Designing an antibody against an antibiotic biosynthesis monooxygenase

The target is an antibiotic biosynthesis monooxygenase, or possibly one domain of it. The site spans two helical stretches, nearby loops and a short piece of strand.

Target sequence: MIVRTWHGCVPLAYRQGFAEHLAVTGVQHAESVAGNCGAFVRQEIQGQYAHFFLATYWESLQAIKRFAGEDYHIAVTYPDDEAFALISDPCVFHHQVDDVIPNALGLVESQG

Starting antibody Fv: VH: QVQLVQSGAEVKKPGASVKVSCKASGYTSLLAIINWVRQAPGQGLEWMGWIFLYRGLTDYAQKVQGRVTMTADTSTSTAYMDLRSLRSDDTAVYYCARFDLGSKTPGLDVWGQGTTVTVSS VL: DIVMTQTPLSLSVTPGQPASISCKSSQSVLRRSGRTYLYWYLQKPGQPPQLLIYEVSNRASGVPDRFSGSGSGTDFTLKISRVEAEDVGIYYCMQNLNGRATFGQGTKVEIK

A model of the two together, with the target as the first chain:
């Protein structure tokens, strides 16, 4: 299993609006792609910014390519990201994970 | 407000190709995923694949993998489905349907009128 | 592929009487996000399908409140509290857990 991690931040004033935006863009998109095993968001406030970390879990690199395209190490962008003054990391990293920890990843068993 | 208008009926011979178009009129979101669904005479609905308009990314049903290509022209708000090496069991009504990624009403909420494709020798 | 099984396949109803359609999935359609990607469609004679119910129980815009959806896990139900002549057609359940949608066989609803 492969985890793909994205990071970006927005000014605090846009925190709630961007959280909702991310839920219907990056999260929902990843969950709509065959081979996705989960999509999870973590937030952290540092100074005047809300930082967002989207971790998506995948069965294979081919599944990641269905989400991110052939240039899969580049962050996926969505229309209206700029309306939240998003500062996105341009590159994303992928890590091989050997096992799924069911209770740490969600409330239900993995499908597939 | 959003309407999906498809190209007209087609009659083809086995081994030919068909290209069906699906034009969005009204407001068009780049967050739309255009799905293609077919229905053989007297049969149920069969999903064929989708195209994400914003990135041109696609996914295809295994049954048609290798024979289908889905493309989009965002300047004309038109999606295309090209099905090659036609067989008689490809005879169906072909629908395009929208899944708006940014919508709070997810699902195939807008459907085209359908395009009848007949494959006969 | 996730197999969707509808029962009954045909239903003849006296106008004003209730109708109930069952849909069973071969595996859970619950995402780890807590969302359940189950949908109901009506295809009236000579028309394309139209969305009735999204995410198990939510009525699409313009759908009368005599339509209701329920269920969880692998077992889902569409109910029509009082069938009207305009409700005639074929009802499909659909799952879209990972963007590879599958439909039930359809349930034809007729007026007696």
């Amino acid at each position: 299993m492969i985890v793909r991690t994205w990071h970006g931040c927005v000014p605090l004033a846009y925190r709630q609006g961007f959280a909702e935006h991310l839920a219907v863009t990056g999260v929902q998109h990843a969950e709509s792609v065959a081979g996705n095993c989960g999509a999870f968001v973590r937030q952290e406030i540092q100074g005047q910014y809300a930082h967002f970390f989207l971790a998506t879990y995948w069965e294979s690199l081919q599944a990641i390519k269905r989400f991110a395209g052939e240039d899969y190490h580049i962050a996926v962008t969505y229309p209206d990201d700029e309306a939240f003054a998003l500062i996105s990391d341009p590159c994303v990293f992928h890590h091989q994970v050997d096992d799924v920890i069911p209770n740490a990843l969600g409330l239900v068993e993995s499908q597939g | 407000q959003v309407q999906l208008v498809q190209s007209g009926a087609e009659v083809k011979k086995p081994g030919a190709s068909v290209k069906v178009s699906c034009k969005a009129s009204g407001y068009t979101s780049l967050l739309a995923i255009i799905n293609w669904v077919r229905q053989a005479p007297g049969q149920g609905l069969e999903w064929m694949g989708w195209i994400f308009l914003y990135r041109g990314l696609t996914d295809y049903a295994q049954k048609v993998q290798g024979r289908v290509t889905m493309t989009a022209d965002t300047s004309t708000s038109t999606a295309y489905m090209d099905l090659r090496s036609l067989r008689s069991d490809d005879t169906a009504v072909y629908y395009c349907a929208r899944f708006d990624l940014g919508s709070k009403t997810p699902g195939l909420d807008v459907w085209g009128q359908g395009t009848t494709v007949t494959v006969s020798s | 592929d996730i197999v969707m099984t509808q029962t009954p396949l045909s239903l003849s109803v006296t106008p004003g009487q209730p109708a109930s359609i069952s849909c069973k999935s071969s595996q859970s359609v619950l995402r780890r996000s807590g969302r359940t990607y189950l949908y109901w469609y009506l295809q009236k004679p000579g028309q394309p399908p139209q969305l009735l119910i999204y995410e198990v129980s939510n009525r699409a815009s313009g759908v009368p409140d005599r339509f209701s959806g329920s269920g969880s896990g692998t077992d889902f139900t569409l109910k029509i509290s009082r069938v009207e002549a305009e409700d005639v057609g074929i009802y499909y359940c659909m799952q879209n857990l990972n963007g590879r949608a599958t439909f039930g066989q359809g349930t034809k609803v007729e007026i007696k």

Numbering is sequential along each chain, with antibody residues marked VH or VL. All structures and binding outcomes here are predicted from modeled interfaces rather than measured. Each mutant is compared with the parent, the best design so far.

What happens with VH L31I+L101I? The pair is computed to be unfavorable. In the parent, VH Leu31 rests on target Pro79, while VH Leu101 lies against target Gln28 and His29 and hydrogen-bonds through its backbone to Gln28. The mutant cannot be placed reliably. Isoleucine branches closer to the backbone and may fit less well, though neither mutation is tested alone.

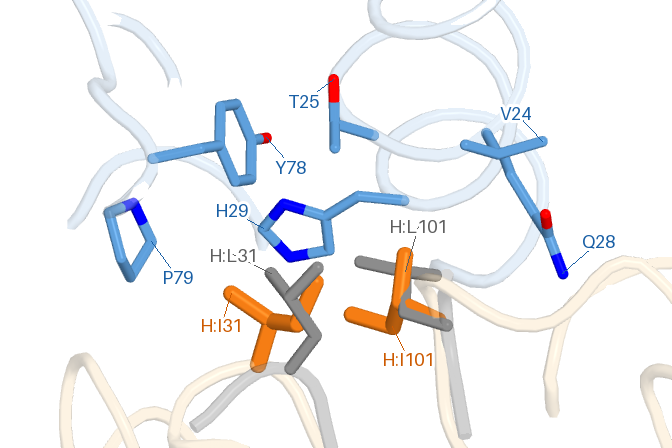
VH L31I+L101I near target Gln28, His29 and Pro79, with old side chains gray, new ones orange and target residues blue. Here and below, any dashes link polar atoms that lie close in one sampled model; the text follows the consensus of the predictions, so the two can differ.

How does VH R55G fare? It is computed to be unfavorable. VH Arg55 in CDR-H2 hydrogen-bonds to the backbone of target Ala68. The mutant's binding geometry is uncertain, but glycine has no side chain to reach that backbone, a plausible reason for the loss.

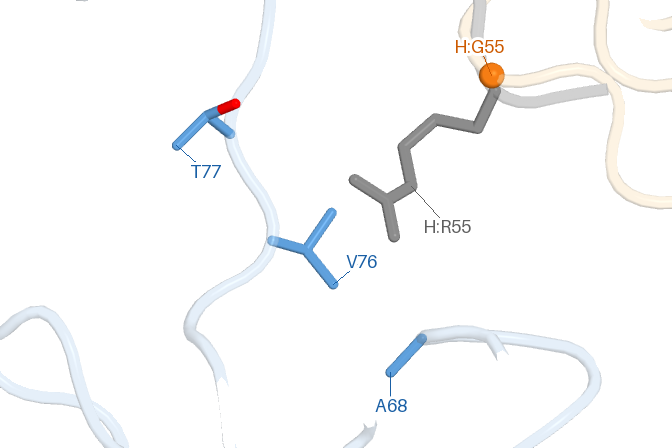
VH R55G near target Ala68, Val76 and Thr77.

What about VH L101V + VL R32Q? This mutant is computed to be unfavorable. It shortens the leucine lying against target Gln28 and His29 and replaces an arginine that touches target Phe40 and Leu105. No dependable arrangement emerges, and either mutation could be responsible.

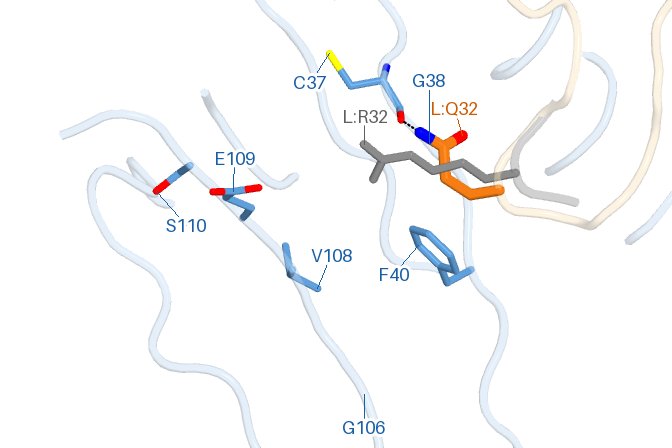
VL R32Q near target Cys37, Gly38 and Phe40.

Does VH D59E make a difference? The change is computed to be unfavorable. VH Asp59 sits against target Arg66, and the glutamate's contacts cannot be established. Since both carry a negative charge, side-chain length probably matters here.

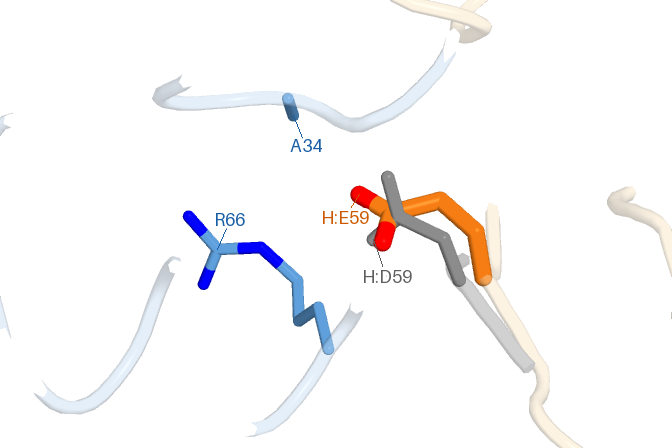
VH D59E near target Ala34 and Arg66.

What does VL Y37R do? It is computed to be favorable and becomes the parent. VL Tyr37 in CDR-L1 hydrogen-bonds to target Glu31, whereas arginine forms a salt bridge with it. Offering this acidic side chain an opposite charge may account for the gain.

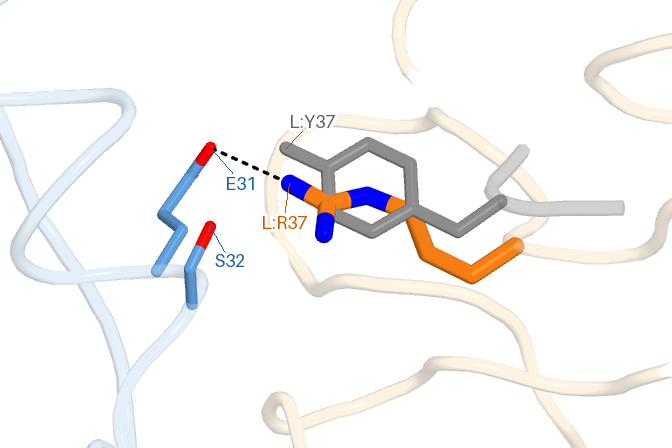
VL Y37R near target Glu31 and Ser32.

How does VL R32S compare? It is computed to be about neutral, and the parent stays. In this parent, VL Arg32 hydrogen-bonds to the backbone of target Cys37 and leans on target Ile101, while serine only grazes target Glu31 and Gly38. The salt bridge from VL Arg37 also disappears, which cautions against treating that bridge as essential.

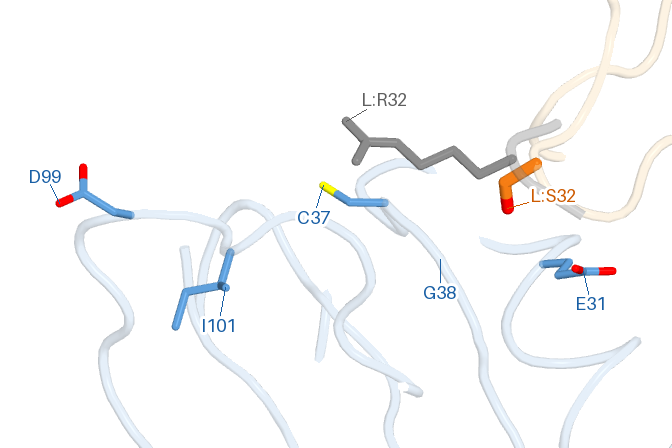
VL R32S near target Glu31, Cys37, Gly38 and Ile101.

What follows from VH D100L+L101Q? The combination is computed to be strongly unfavorable. Within CDR-H3, VH Asp100 hardly meets target Gln28, but VH Leu101 fits against both Gln28 and His29. Making that leucine polar may be costly, although the paired mutations and the lack of a trustworthy complex leave the cause open.

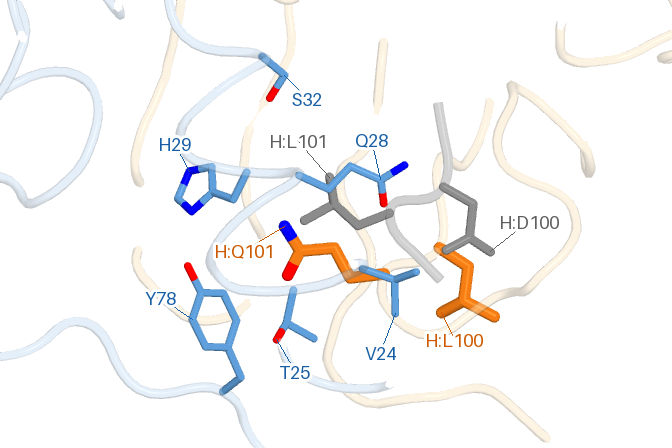
VH D100L+L101Q near target Gln28, His29 and Tyr78.

And VL R35G+G99S? These mutations are computed to be strongly unfavorable. VL Arg35 hydrogen-bonds to target Gln28 and forms a salt bridge with target Glu31, while VL Gly99 just brushes target Ser32. The mutant's placement is unresolved. Losing the arginine could remove useful attraction, and serine could crowd or reshape CDR-L3.

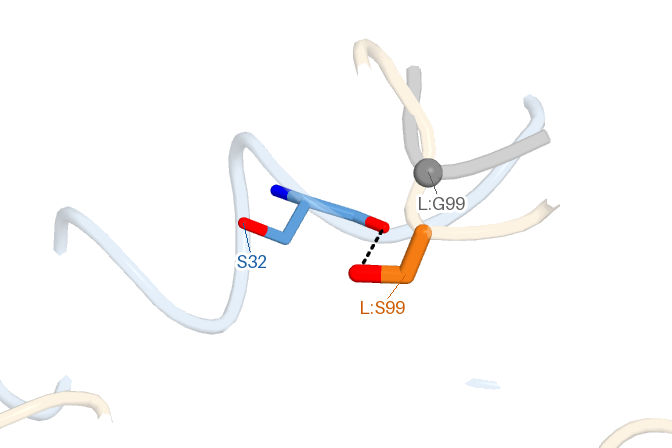
VL G99S beside target Ser32.

What is the effect of VL N98W? It is computed to be strongly unfavorable. VL Asn98 nestles against target Ala34, and their backbones share a hydrogen bond. There is no reliable model of the mutant complex, but a bulky indole may prevent the close approach that this bond requires.

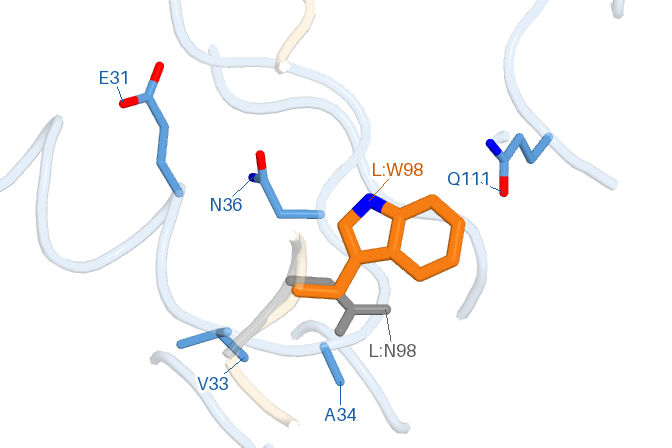
VL N98W near target Val33, Ala34 and Asn36.

How does the interface respond to VH P106L? The mutation is computed to be strongly favorable and is carried forward. VH Pro106 in CDR-H3 scarcely reaches target Gln28, whereas leucine settles against it. Hydrogen bonds are lost from the VH Leu101 backbone and VL Arg35 to target Gln28, and from VL Ser33 to target Glu31. Closer packing, perhaps helped by releasing proline's backbone constraint, appears to outweigh them.

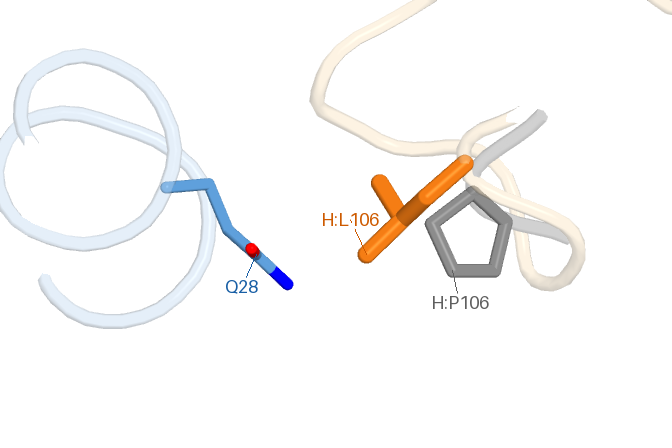
VH P106L beside target Gln28.

Where does VH L30V + VL G99Q lead? It is computed to be strongly unfavorable. VH Leu30 rests on target Pro79, and VL Gly99 lightly touches target Ser32. Valine may fall short of the proline, or glutamine may not fit in place of glycine. With no credible placement for the mutant, both remain possible.

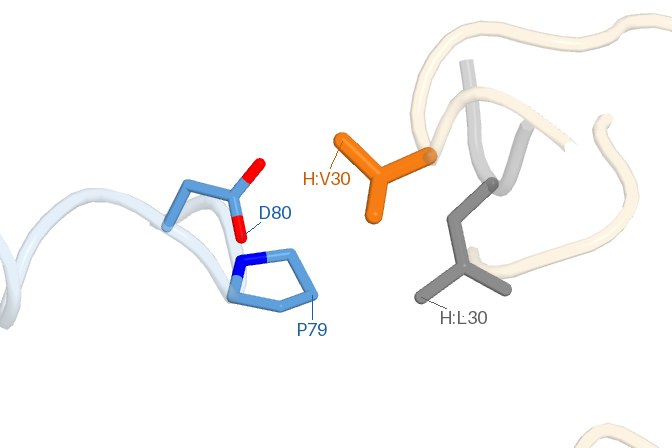
VH L30V near target Pro79 and Asp80.

Does VH G102R shift the balance? It is computed to be roughly neutral and is not kept. VH Gly102 makes only glancing contact with target Val24, while arginine lies against Val24 and forms a salt bridge with target Asp80. Meanwhile, VH Leu31 loses its contact with target Thr25. That loss, or the cost of ordering a long side chain, may offset the additions.

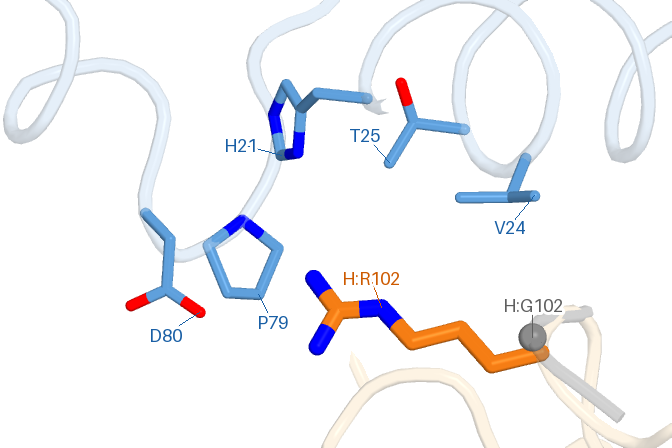
VH G102R near target Val24, Thr25 and Asp80.

What comes of VH F52N + VL R100Y? Together they are computed to be strongly unfavorable. VH Phe52 sits against target His29 and Tyr78, and VL Arg100 touches target Ala34 while lying near the like charge of target Arg66. The mutant's contacts are uncertain. Any relief of repulsion may be outweighed by lost aromatic packing, but the tyrosine could also fit poorly.

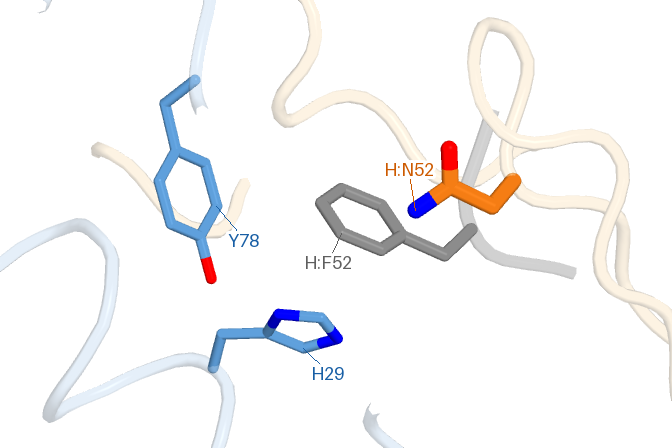
VH F52N near target His29 and Tyr78.

How about VH I33F+L57N? The pair is computed to be favorable and joins the parent. VH Ile33 has no consistent target contact, but phenylalanine reaches target His29. VH Leu57 leans on target Phe67, whereas asparagine hydrogen-bonds to the backbone of target Arg66 and Phe67. The added ring, the amide's hydrogen bonds or both could supply the gain.

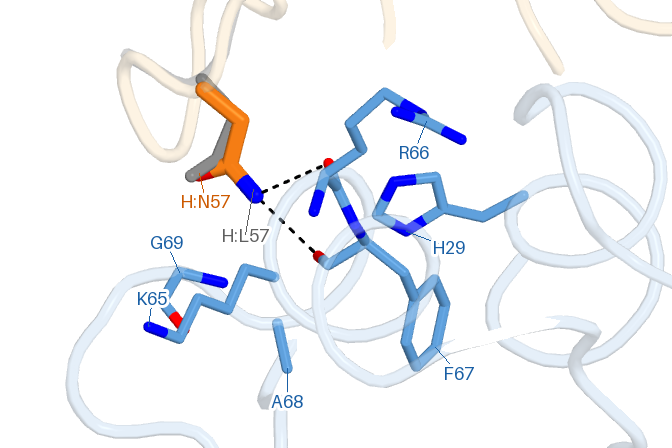
VH L57N near target Arg66, Phe67 and Ala68.

What results from VH Y54D + VL G99A? This mutant is computed to be strongly unfavorable. VH Tyr54 covers target Tyr78 and Pro79, while aspartate only skims target Thr77 and Pro79. VL Ala99, like glycine, hardly touches target Ser32. Elsewhere, VH Leu31 shifts from target Pro79 to Tyr78, VH Trp50 leaves target Val33, and target Gln28 trades a hydrogen bond with VL Arg31 for one with the VH Leu101 backbone. Losing the ring is a likely cause, though alanine may contribute.

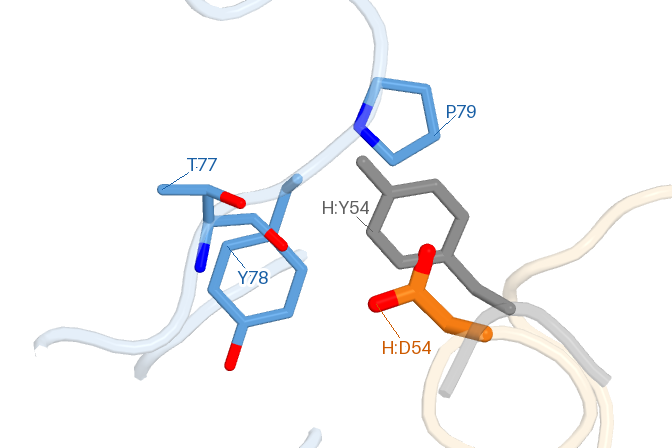
VH Y54D near target Thr77, Tyr78 and Pro79.

What does VL R32S do in the current parent? It is computed to be about neutral, so arginine stays. VL Arg32 now only brushes target Cys37 and Gly38, and serine makes similarly faint contact with these and target Phe40. The position appears peripheral.

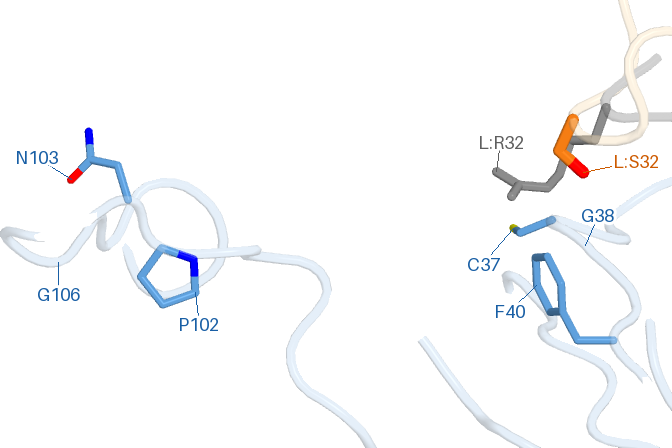
VL R32S near target Cys37, Gly38 and Phe40.

The best design carries VH I33F+L57N+P106L and VL Y37R, and is predicted to bind far better than the start, with a confidently modeled interface.

Its sequence: VH: QVQLVQSGAEVKKPGASVKVSCKASGYTSLLAFINWVRQAPGQGLEWMGWIFLYRGNTDYAQKVQGRVTMTADTSTSTAYMDLRSLRSDDTAVYYCARFDLGSKTLGLDVWGQGTTVTVSS VL: DIVMTQTPLSLSVTPGQPASISCKSSQSVLRRSGRTRLYWYLQKPGQPPQLLIYEVSNRASGVPDRFSGSGSGTDFTLKISRVEAEDVGIYYCMQNLNGRATFGQGTKVEIK

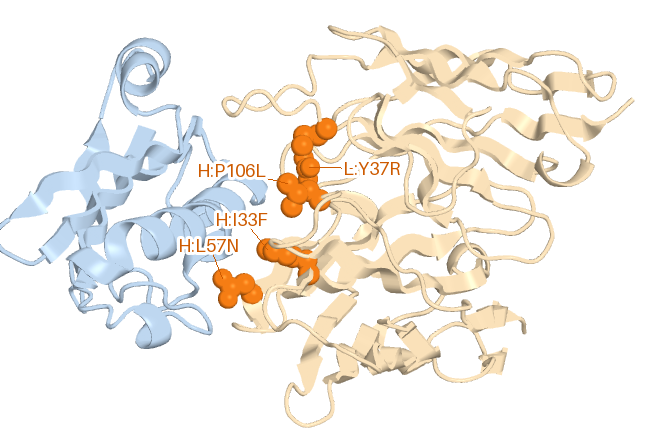
The whole final complex, with the target pale blue, the antibody pale orange and side chains that differ from the start as orange spheres.

For this target, the predictions favor a hydrophobic and aromatic VH surface. VH Leu30, Leu31 and Tyr54 gather around target Pro79, VH Phe33 and Phe52 meet target His29, VH Trp50 covers target Val33, and VH Leu101 and Leu106 lie against target Gln28. Along target Arg66 to Ala68, they favor polar side chains, with VH Arg55 and Asn57 bonding to the backbone and a short acid at VH position 59.

On VL, the predictions favor positive charge near target Glu31. VL Arg37 is preferred to tyrosine, although VL Arg31 holds the salt bridge in the best design. VL Asn98 suits the close approach to target Ala34, while VL position 32 accepts arginine or serine.

The predictions argue against removing VH Arg55, lengthening VH Asp59 or placing a large ring at VL position 98. More tentatively, since the evidence comes from paired mutations, they discourage replacing VH Leu101 or VL Gly99, or exchanging the rings of VH Phe52 and Tyr54 for small polar side chains.